Minibinder designs against the molybdopterin synthase catalytic subunit

The starting design was an 88-residue helical minibinder that sat with its second and third helices against the molybdopterin synthase catalytic subunit of an Omnitrophica bacterium. All structures and outcomes here are a model's predictions, plausible but never checked by experiment.

Target sequence: MTDIDKIQLRTEPYESEEARVLLDQKGCGAVLWFEGVMKEVLADGTRVSQLDWDAYQSMAIKSLNELRDRAIHEFDLKDLILIHRIDTQFPGDLIMTLGVSSERRKGAIAAIGWFMDELKQLAPLWKREKLVEGKERWVEGEPES

Starting design: MKEEALEFVEDAMKELRKVMPPMMVKKHVNILKRDIKEGEFVLVMEHMQLALEYALERSDDKEKIRKFLKKAEELEKKFEELEEEEAQ

Here is the predicted structure of the unmutated complex.
Amino acid sequence: MTDIDKIQLRTEPYESEEARVLLDQKGCGAVLWFEGVMKEVLADGTRVSQLDWDAYQSMAIKSLNELRDRAIHEFDLKDLILIHRIDTQFPGDLIMTLGVSSERRKGAIAAIGWFMDELKQLAPLWKREKLVEGKERWVEGEPES
Amino acid sequence: MKEEALEFVEDAMKELRKVMPPMMVKKHVNILKRDIKEGEFVLVMEHMQLALEYALERSDDKEKIRKFLKKAEELEKKFEELEEEEAQ
């Protein structure tokens, strides 16, 4: 297993343990995990019954691996892994897992926030929210139809 | 390298926008802007090739897309050689 994929896009649910075994933690004093979980109620009170995540997979994999390499360099990380679903989720479902390891906590803490911000800006991942009353809306570039 | 990359991206993006969903275009452009700002022109051409491959499967004018792909491959090789010369 010399060629382990540290960035994965999944078309089905996965267990958090799958993410934990990917991260190289050898010699590290800090390990941080971030999990994105589907919320039922948004900040404005809107109720969402379903998310559909989609991606242009080859471009997403390439851009996310480039982001991973940048994060490791910029924050002096030992390792960074990401598993992100590109399927349908319901309230309470795990959407994605980001793990980072480093010698000291400062780099790992900074890297989590930085990577999530960059992912939102650069990764060709998008979602469609299905509202409780049956309306649908796209987030970040709704398709016109 | 920059002027040549920008000219290619501008021309090819006119065709890509015809077949790429708006959300995909937005993210693709953000990647390109980052790479151009950082002087990563080989990466610019690699990302353009991925987008053009997407378009090739979906375009009404596949010959035009193939011409852009060939040009992107040429520019990638050219920029790789220039980066190697600068590193020496």
């Amino acid at each position: 297993m010399t060629d382990i994929d540290k960035i994965q896009l999944r078309t089905e649910p996965y267990e958090s343990e799958e993410a934990r075994v990917l991260l190289d933690q050898k010699g590290c004093g800090a390990v941080l995990w971030f999990e994105g979980v589907m919320k039922e109620v948004l900040a404005d009170g809107t109720r969402v019954s379903q998310l559909d995540w989609d991606a242009y997979q080859s471009m997403a994999i390439k851009s996310l691996n480039e982001l991973r390499d940048r994060a490791i360099h910029e924050f002096d990380l030992k390792d960074l892994i990401l598993i992100h679903r590109i399927d349908t989720q319901f309230p309470g479902d795990l959407i994605m897992t980001l793990g980072v390891s480093s010698e000291r906590r400062k780099g790992a803490i900074a890297a989590i926030g930085w990577f999530m911000d960059e992912l939102k800006q650069l990764a060709p991942l998008w979602k469609r929210e299905k509202l409780v009353e049956g309306k649908e809306r796209w987030v970040e570039g709704e398709p016109e139809s | 390298m920059k002027e040549e990359a920008l000219e290619f991206v501008e021309d090819a993006m006119k065709e890509l926008r015809k077949v790429m969903p708006p959300m995909m275009v937005k993210k693709h452009v953000n990647i390109l802007k980052r790479d151009i700002k950082e002087g990563e022109f080989v990466l610019v051409m690699e990302h353009m090739q991925l987008a053009l491959e997407y378009a090739l499967e979906r375009s009404d004018d596949k010959e035009k897309i193939r011409k852009f792909l060939k040009k992107a491959e040429e520019l990638e090789k050219k920029f790789e050689e220039l980066e190697e010369e600068e590193a020496q």

Binder helix 2 ran from the target's W126 and W138, past the segment from K120 to L125, to E118 and R70. Helix 3 lay along target Y56 and the helix bearing M59, K62, S63 and E66. Mutations always refer to the binder, and each design was made from the running best.

Design 1. L50M was inferior to the start by the score and was dropped. L50, in helix 3, had packed against target S58, M59 and K62, with a backbone hydrogen bond to Y56. The variant could not be placed with confidence. Methionine is also hydrophobic, but its longer, more flexible chain may have fitted less well.

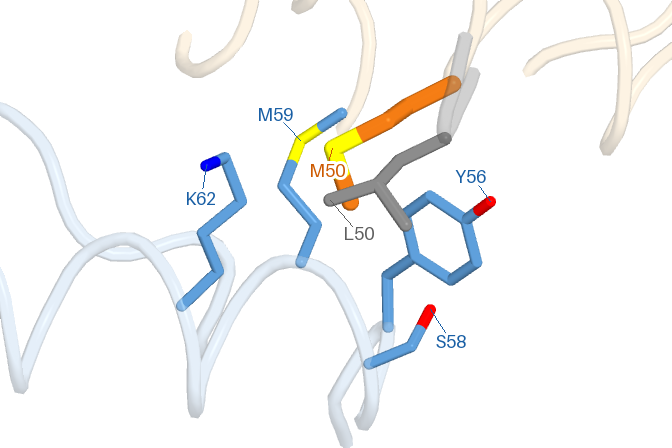
L50M beside target Y56, S58, M59 and K62, with the old side chain in gray, the new one in orange and target residues in blue. In every panel, a dashed line is a polar contact in that particular model; some don't hold up in repeat predictions, and the text doesn't count them.

Design 2. M23D, E38A, L43N and E46F together were expected to hurt, and none was kept. M23 had rested on target W126 and W138, E38 and E46 had formed salt bridges with target R70 and K62, and L43 had grazed K62 and E66. No reliable pose emerged. Losing the salt bridges or putting an acid near target E140 could each have been costly.

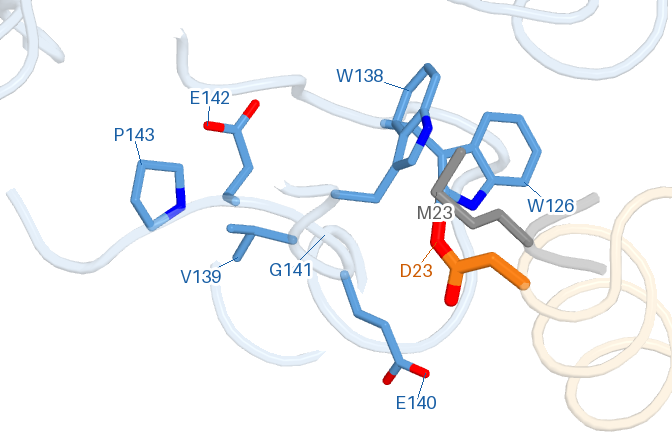
M23D with target W126, W138 and E140.

Design 3. Y54A scored as inferior, so the start remained the running best. The helix 3 tyrosine had packed against target Y56, which alanine's methyl group probably could not reach. The variant's placement was uncertain.

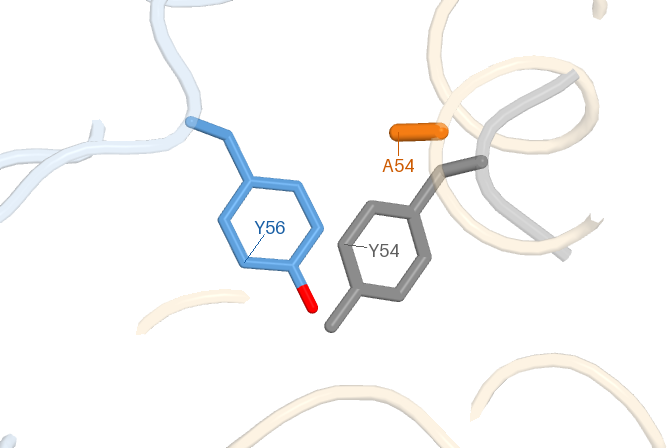
Y54A next to target Y56.

Design 4. K27T was expected to help and became the running best. In helix 2, lysine had hydrogen-bonded to the target backbone at K120, A123 and L125. Threonine gave up those bonds but kept the packing on L122, A123 and P124, while binder L50 lost touch with target M59. The contacts alone did not explain the gain, though a compact side chain may be easier to bury here than a charged one.

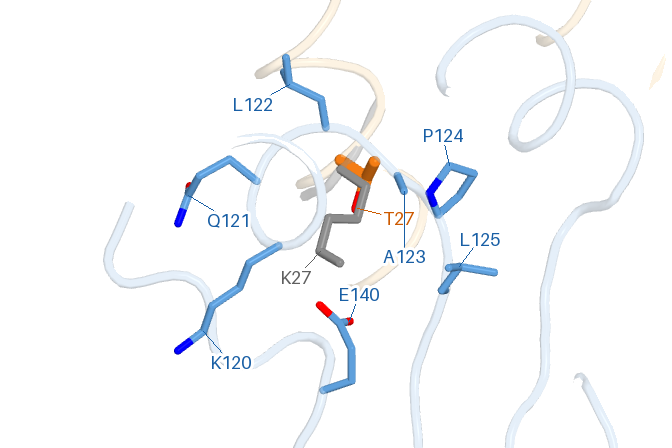
K27T against the target segment from K120 to L125.

Design 5. T27K, N30R, D35N and L50I gave a design inferior by the score, and it was discarded. The set reversed the previous mutation and replaced N30, which had hydrogen-bonded to the backbone of target Q121. It also neutralized D35, which had paired with target R70 near the like-charged E66, and reshaped L50 beside K62. With no dependable pose, no single mutation could be blamed.

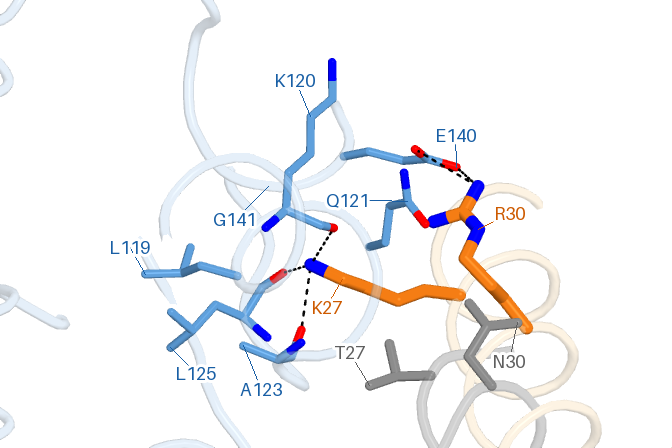
T27K and N30R near target K120, Q121, A123 and L125.

Design 6. H47F was superior by the score and was carried forward. The helix 3 histidine had packed on target K62, S63 and E66 and hydrogen-bonded to E66. Phenylalanine lay on M59, K62 and S63 instead, and binder L50 regained its contact with M59. Binder D35 lost its salt bridge to R70, and binder E46 no longer crowded E66. Nonpolar packing around M59 seemed to be worth more than the lost polar contacts.

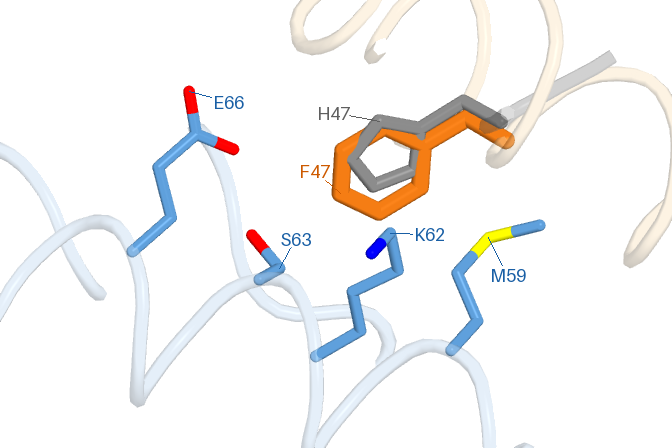
H47F with target M59, K62, S63 and E66.

Design 7. L43S was expected to hurt badly and was not kept. In the running best, this helix 3 leucine packed against target E66, and the serine variant had no convincing pose. In this sequence background, the interface may have depended on that packing.

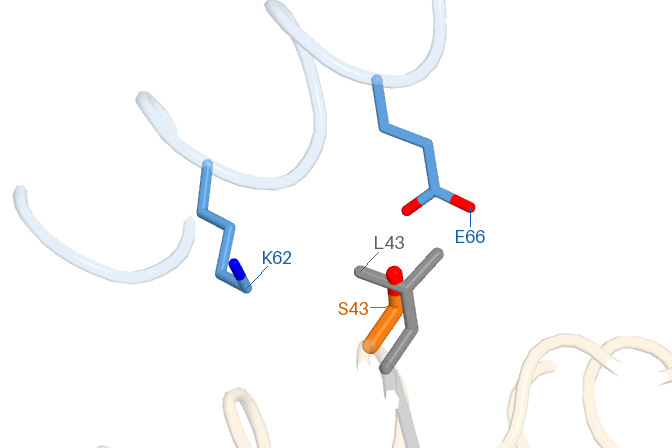
L43S laid onto the earlier design's pose, near target K62 and E66.

Design 8. K26G, T27A, I31K and A51L were far inferior by the score, leaving design 6 in place. I31 had packed on target M59 and L122, and T27 on L122 through P124, while K26 and A51 had only brushed E140 and M59. The model could not settle on a pose. A charge in I31's hydrophobic spot was a plausible cause, as was a helix-weakening glycine, but neither was tested alone.

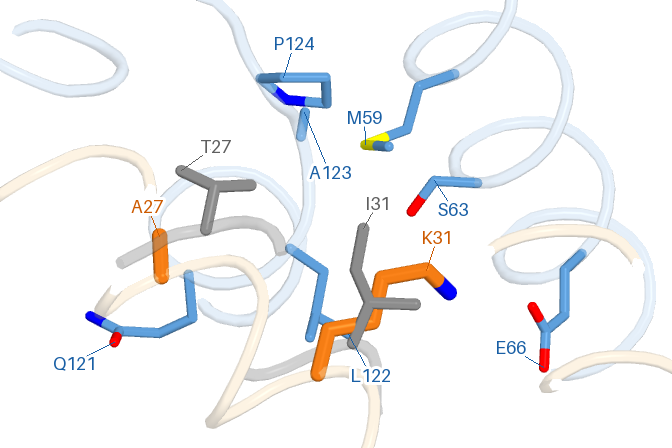
T27A and I31K laid onto the earlier design's pose, with target M59, L122, A123 and P124.

Design 9. M23R was expected to help, and it took over as the running best. Methionine, in helix 2, had packed on target W126, W138 and E140. Arginine kept the tryptophan contacts and added a salt bridge to target D54. Its long chain and positive tip probably suited a patch where aromatic rings lie beside acids.

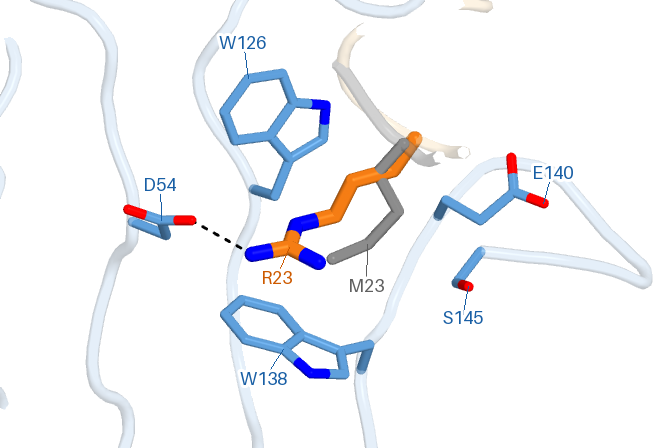
M23R among target D54, W126, W138 and E140.

Design 10. L43S, now alongside R23, was far inferior by the score and was dropped. Leucine had still been packing on target E66, and the variant again lacked a trustworthy pose. The new salt bridge at the other end of the interface apparently did not compensate.

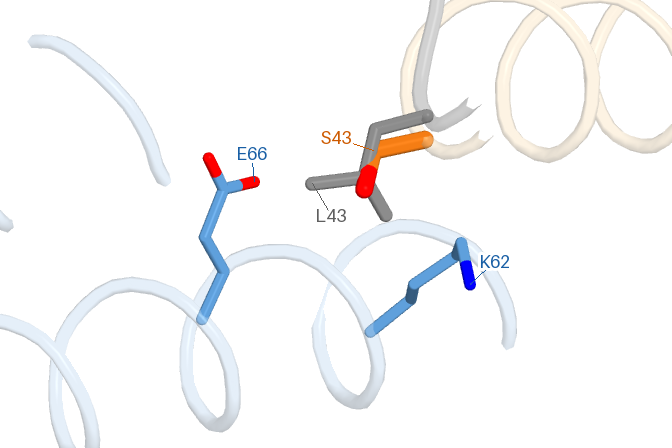
L43S laid onto the earlier design's pose, beside target K62 and E66.

Design 11. E10K left the score essentially unchanged and was not adopted. Neither side chain at this helix 1 position made lasting contact with the target, which probably explained why reversing the charge mattered so little.

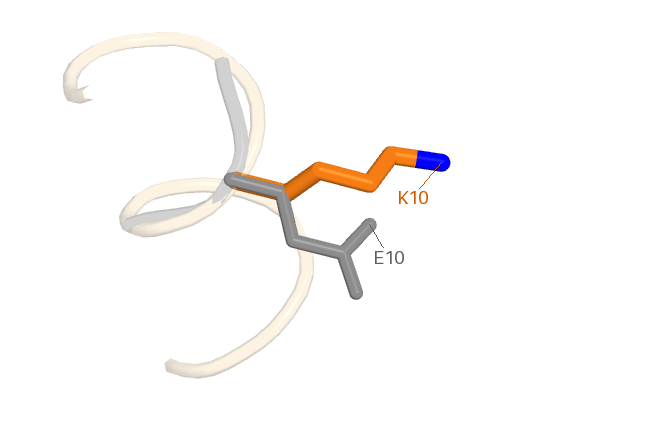
E10K, with no target residue close enough to draw.

Design 12. E15D, D35N, E38L and S59T were together superior by the score, and all were carried forward. In helix 2, D35 had been paired with target R70 again but lay close to the like-charged E66. Asparagine hydrogen-bonded to R70 without that repulsion. L38 packed on R70, which E38 had hardly reached, and binder R34 shifted its packing from R70 to L122. Binder positions 15 and 59 stayed clear of the target. The mutations near R70 were the likelier contributors, although none was isolated.

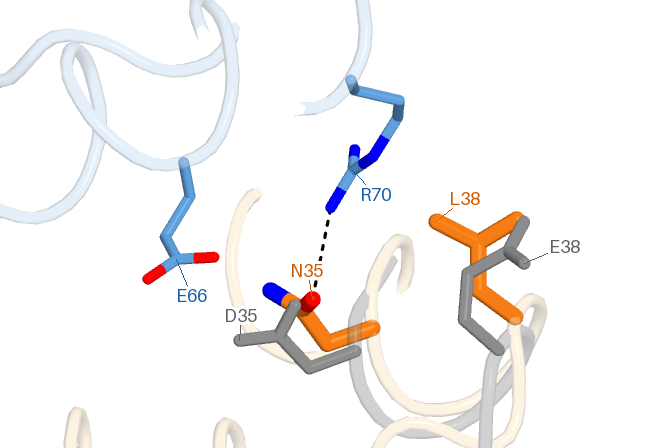
D35N and E38L with target E66 and R70.

Design 13. F68L was expected neither to help nor to hurt, so design 12 stayed the running best. This helix 4 position had no steady target contact with either residue, and the smaller hydrophobic side chain appeared to be tolerated.

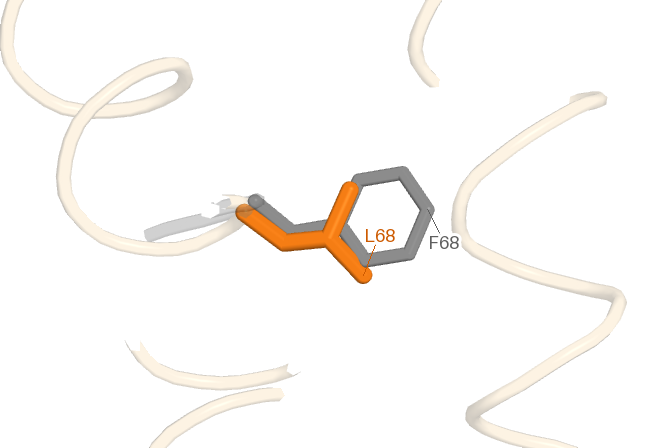
F68L, with no target residue near enough to show.

Design 14. Y54V was expected to hurt severely and was discarded. The tyrosine had still been lying against target Y56, and with valine the pose became uncertain. Together with Y54A, this suggested that a small hydrophobic side chain could not replace the ring's reach and flat surface.

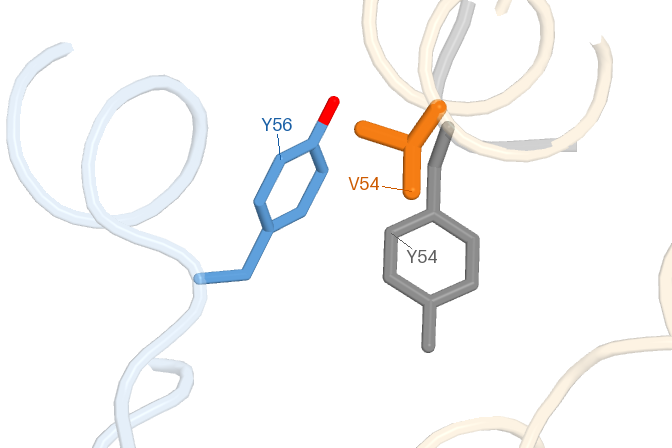
Y54V laid onto the earlier design's pose, next to target Y56.

Design 15. E85A scored about level with the running best and was not kept. Near the end of helix 4, neither glutamate nor alanine engaged the target consistently.

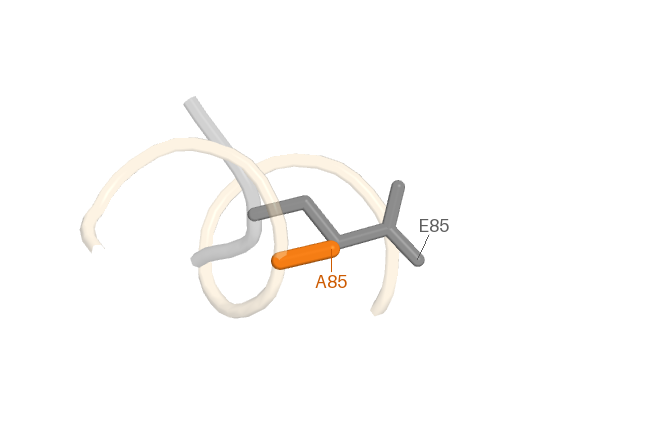
E85A, with no target residue within drawing range.

Design 16. L43S, made on design 12, was superior by the score and became the running best. Serine replaced leucine's packing on target E66 with a hydrogen bond. Binder F47 now also packed on E66 and binder N30 gained a hydrogen bond to Q121, although binder E46 came close to E66 again. Only design 12's mutations separated this sequence from design 10, where the same substitution had been expected to hurt badly. Removing the nearby acids D35 and E38 may have let this edge of the interface settle against E66 without the leucine.

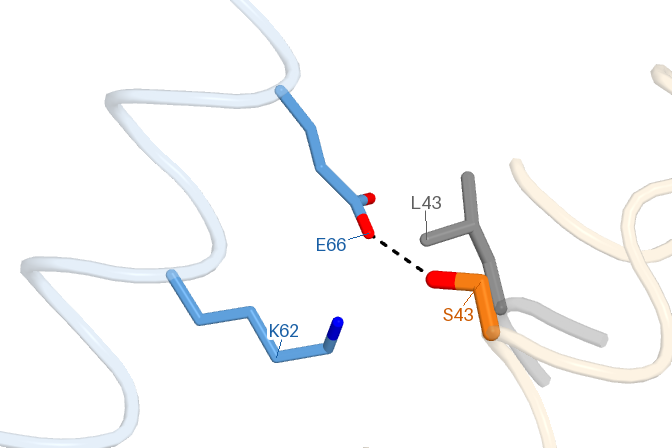
L43S with target K62 and E66.

Design 16 was the best overall, far superior to the start by the score and with a confidently predicted interface. It carried E15D, M23R, K27T, D35N, E38L, L43S, H47F and S59T.

Final design: MKEEALEFVEDAMKDLRKVMPPRMVKTHVNILKRNIKLGEFVSVMEFMQLALEYALERTDDKEKIRKFLKKAEELEKKFEELEEEEAQ

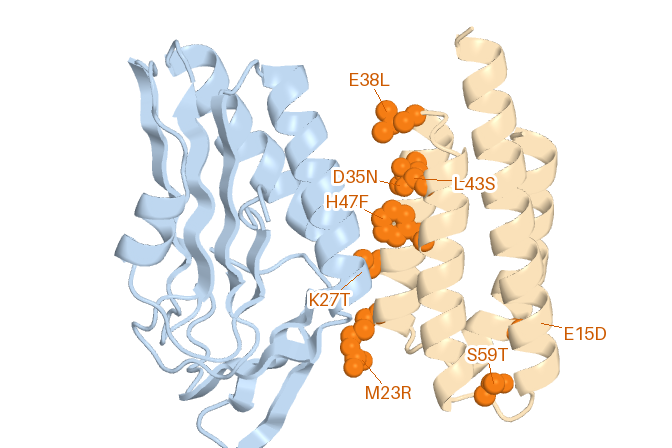
The final complex, with the target in pale blue, the binder in pale orange and side chains that differ from the start as orange spheres.

For this target, the predictions favored a hydrophobic center on helix 3: phenylalanine at binder position 47 and leucine at 50 against target M59 and K62, with tyrosine at 54 against Y56. On helix 2, they favored arginine at 23, spanning the target's tryptophans and D54, and a compact threonine at 27, which in the final model also hydrogen-bonded to W126. Binder M24 and I31 supplied further packing, N30 bonded to target Q121, and R34 and E46 formed salt bridges with target E118 and K62, though none of these was varied alone.

Near target E66 and R70, the predictions favored neutral residues at binder positions 35 and 38, judged only as part of a group, and serine at 43 only once that group was present. They argued against small side chains at 54, methionine at 50 and lysine at 27, and more tentatively against a charge at 31. Single mutations away from the interface, at 10, 68 and 85, made little predicted difference.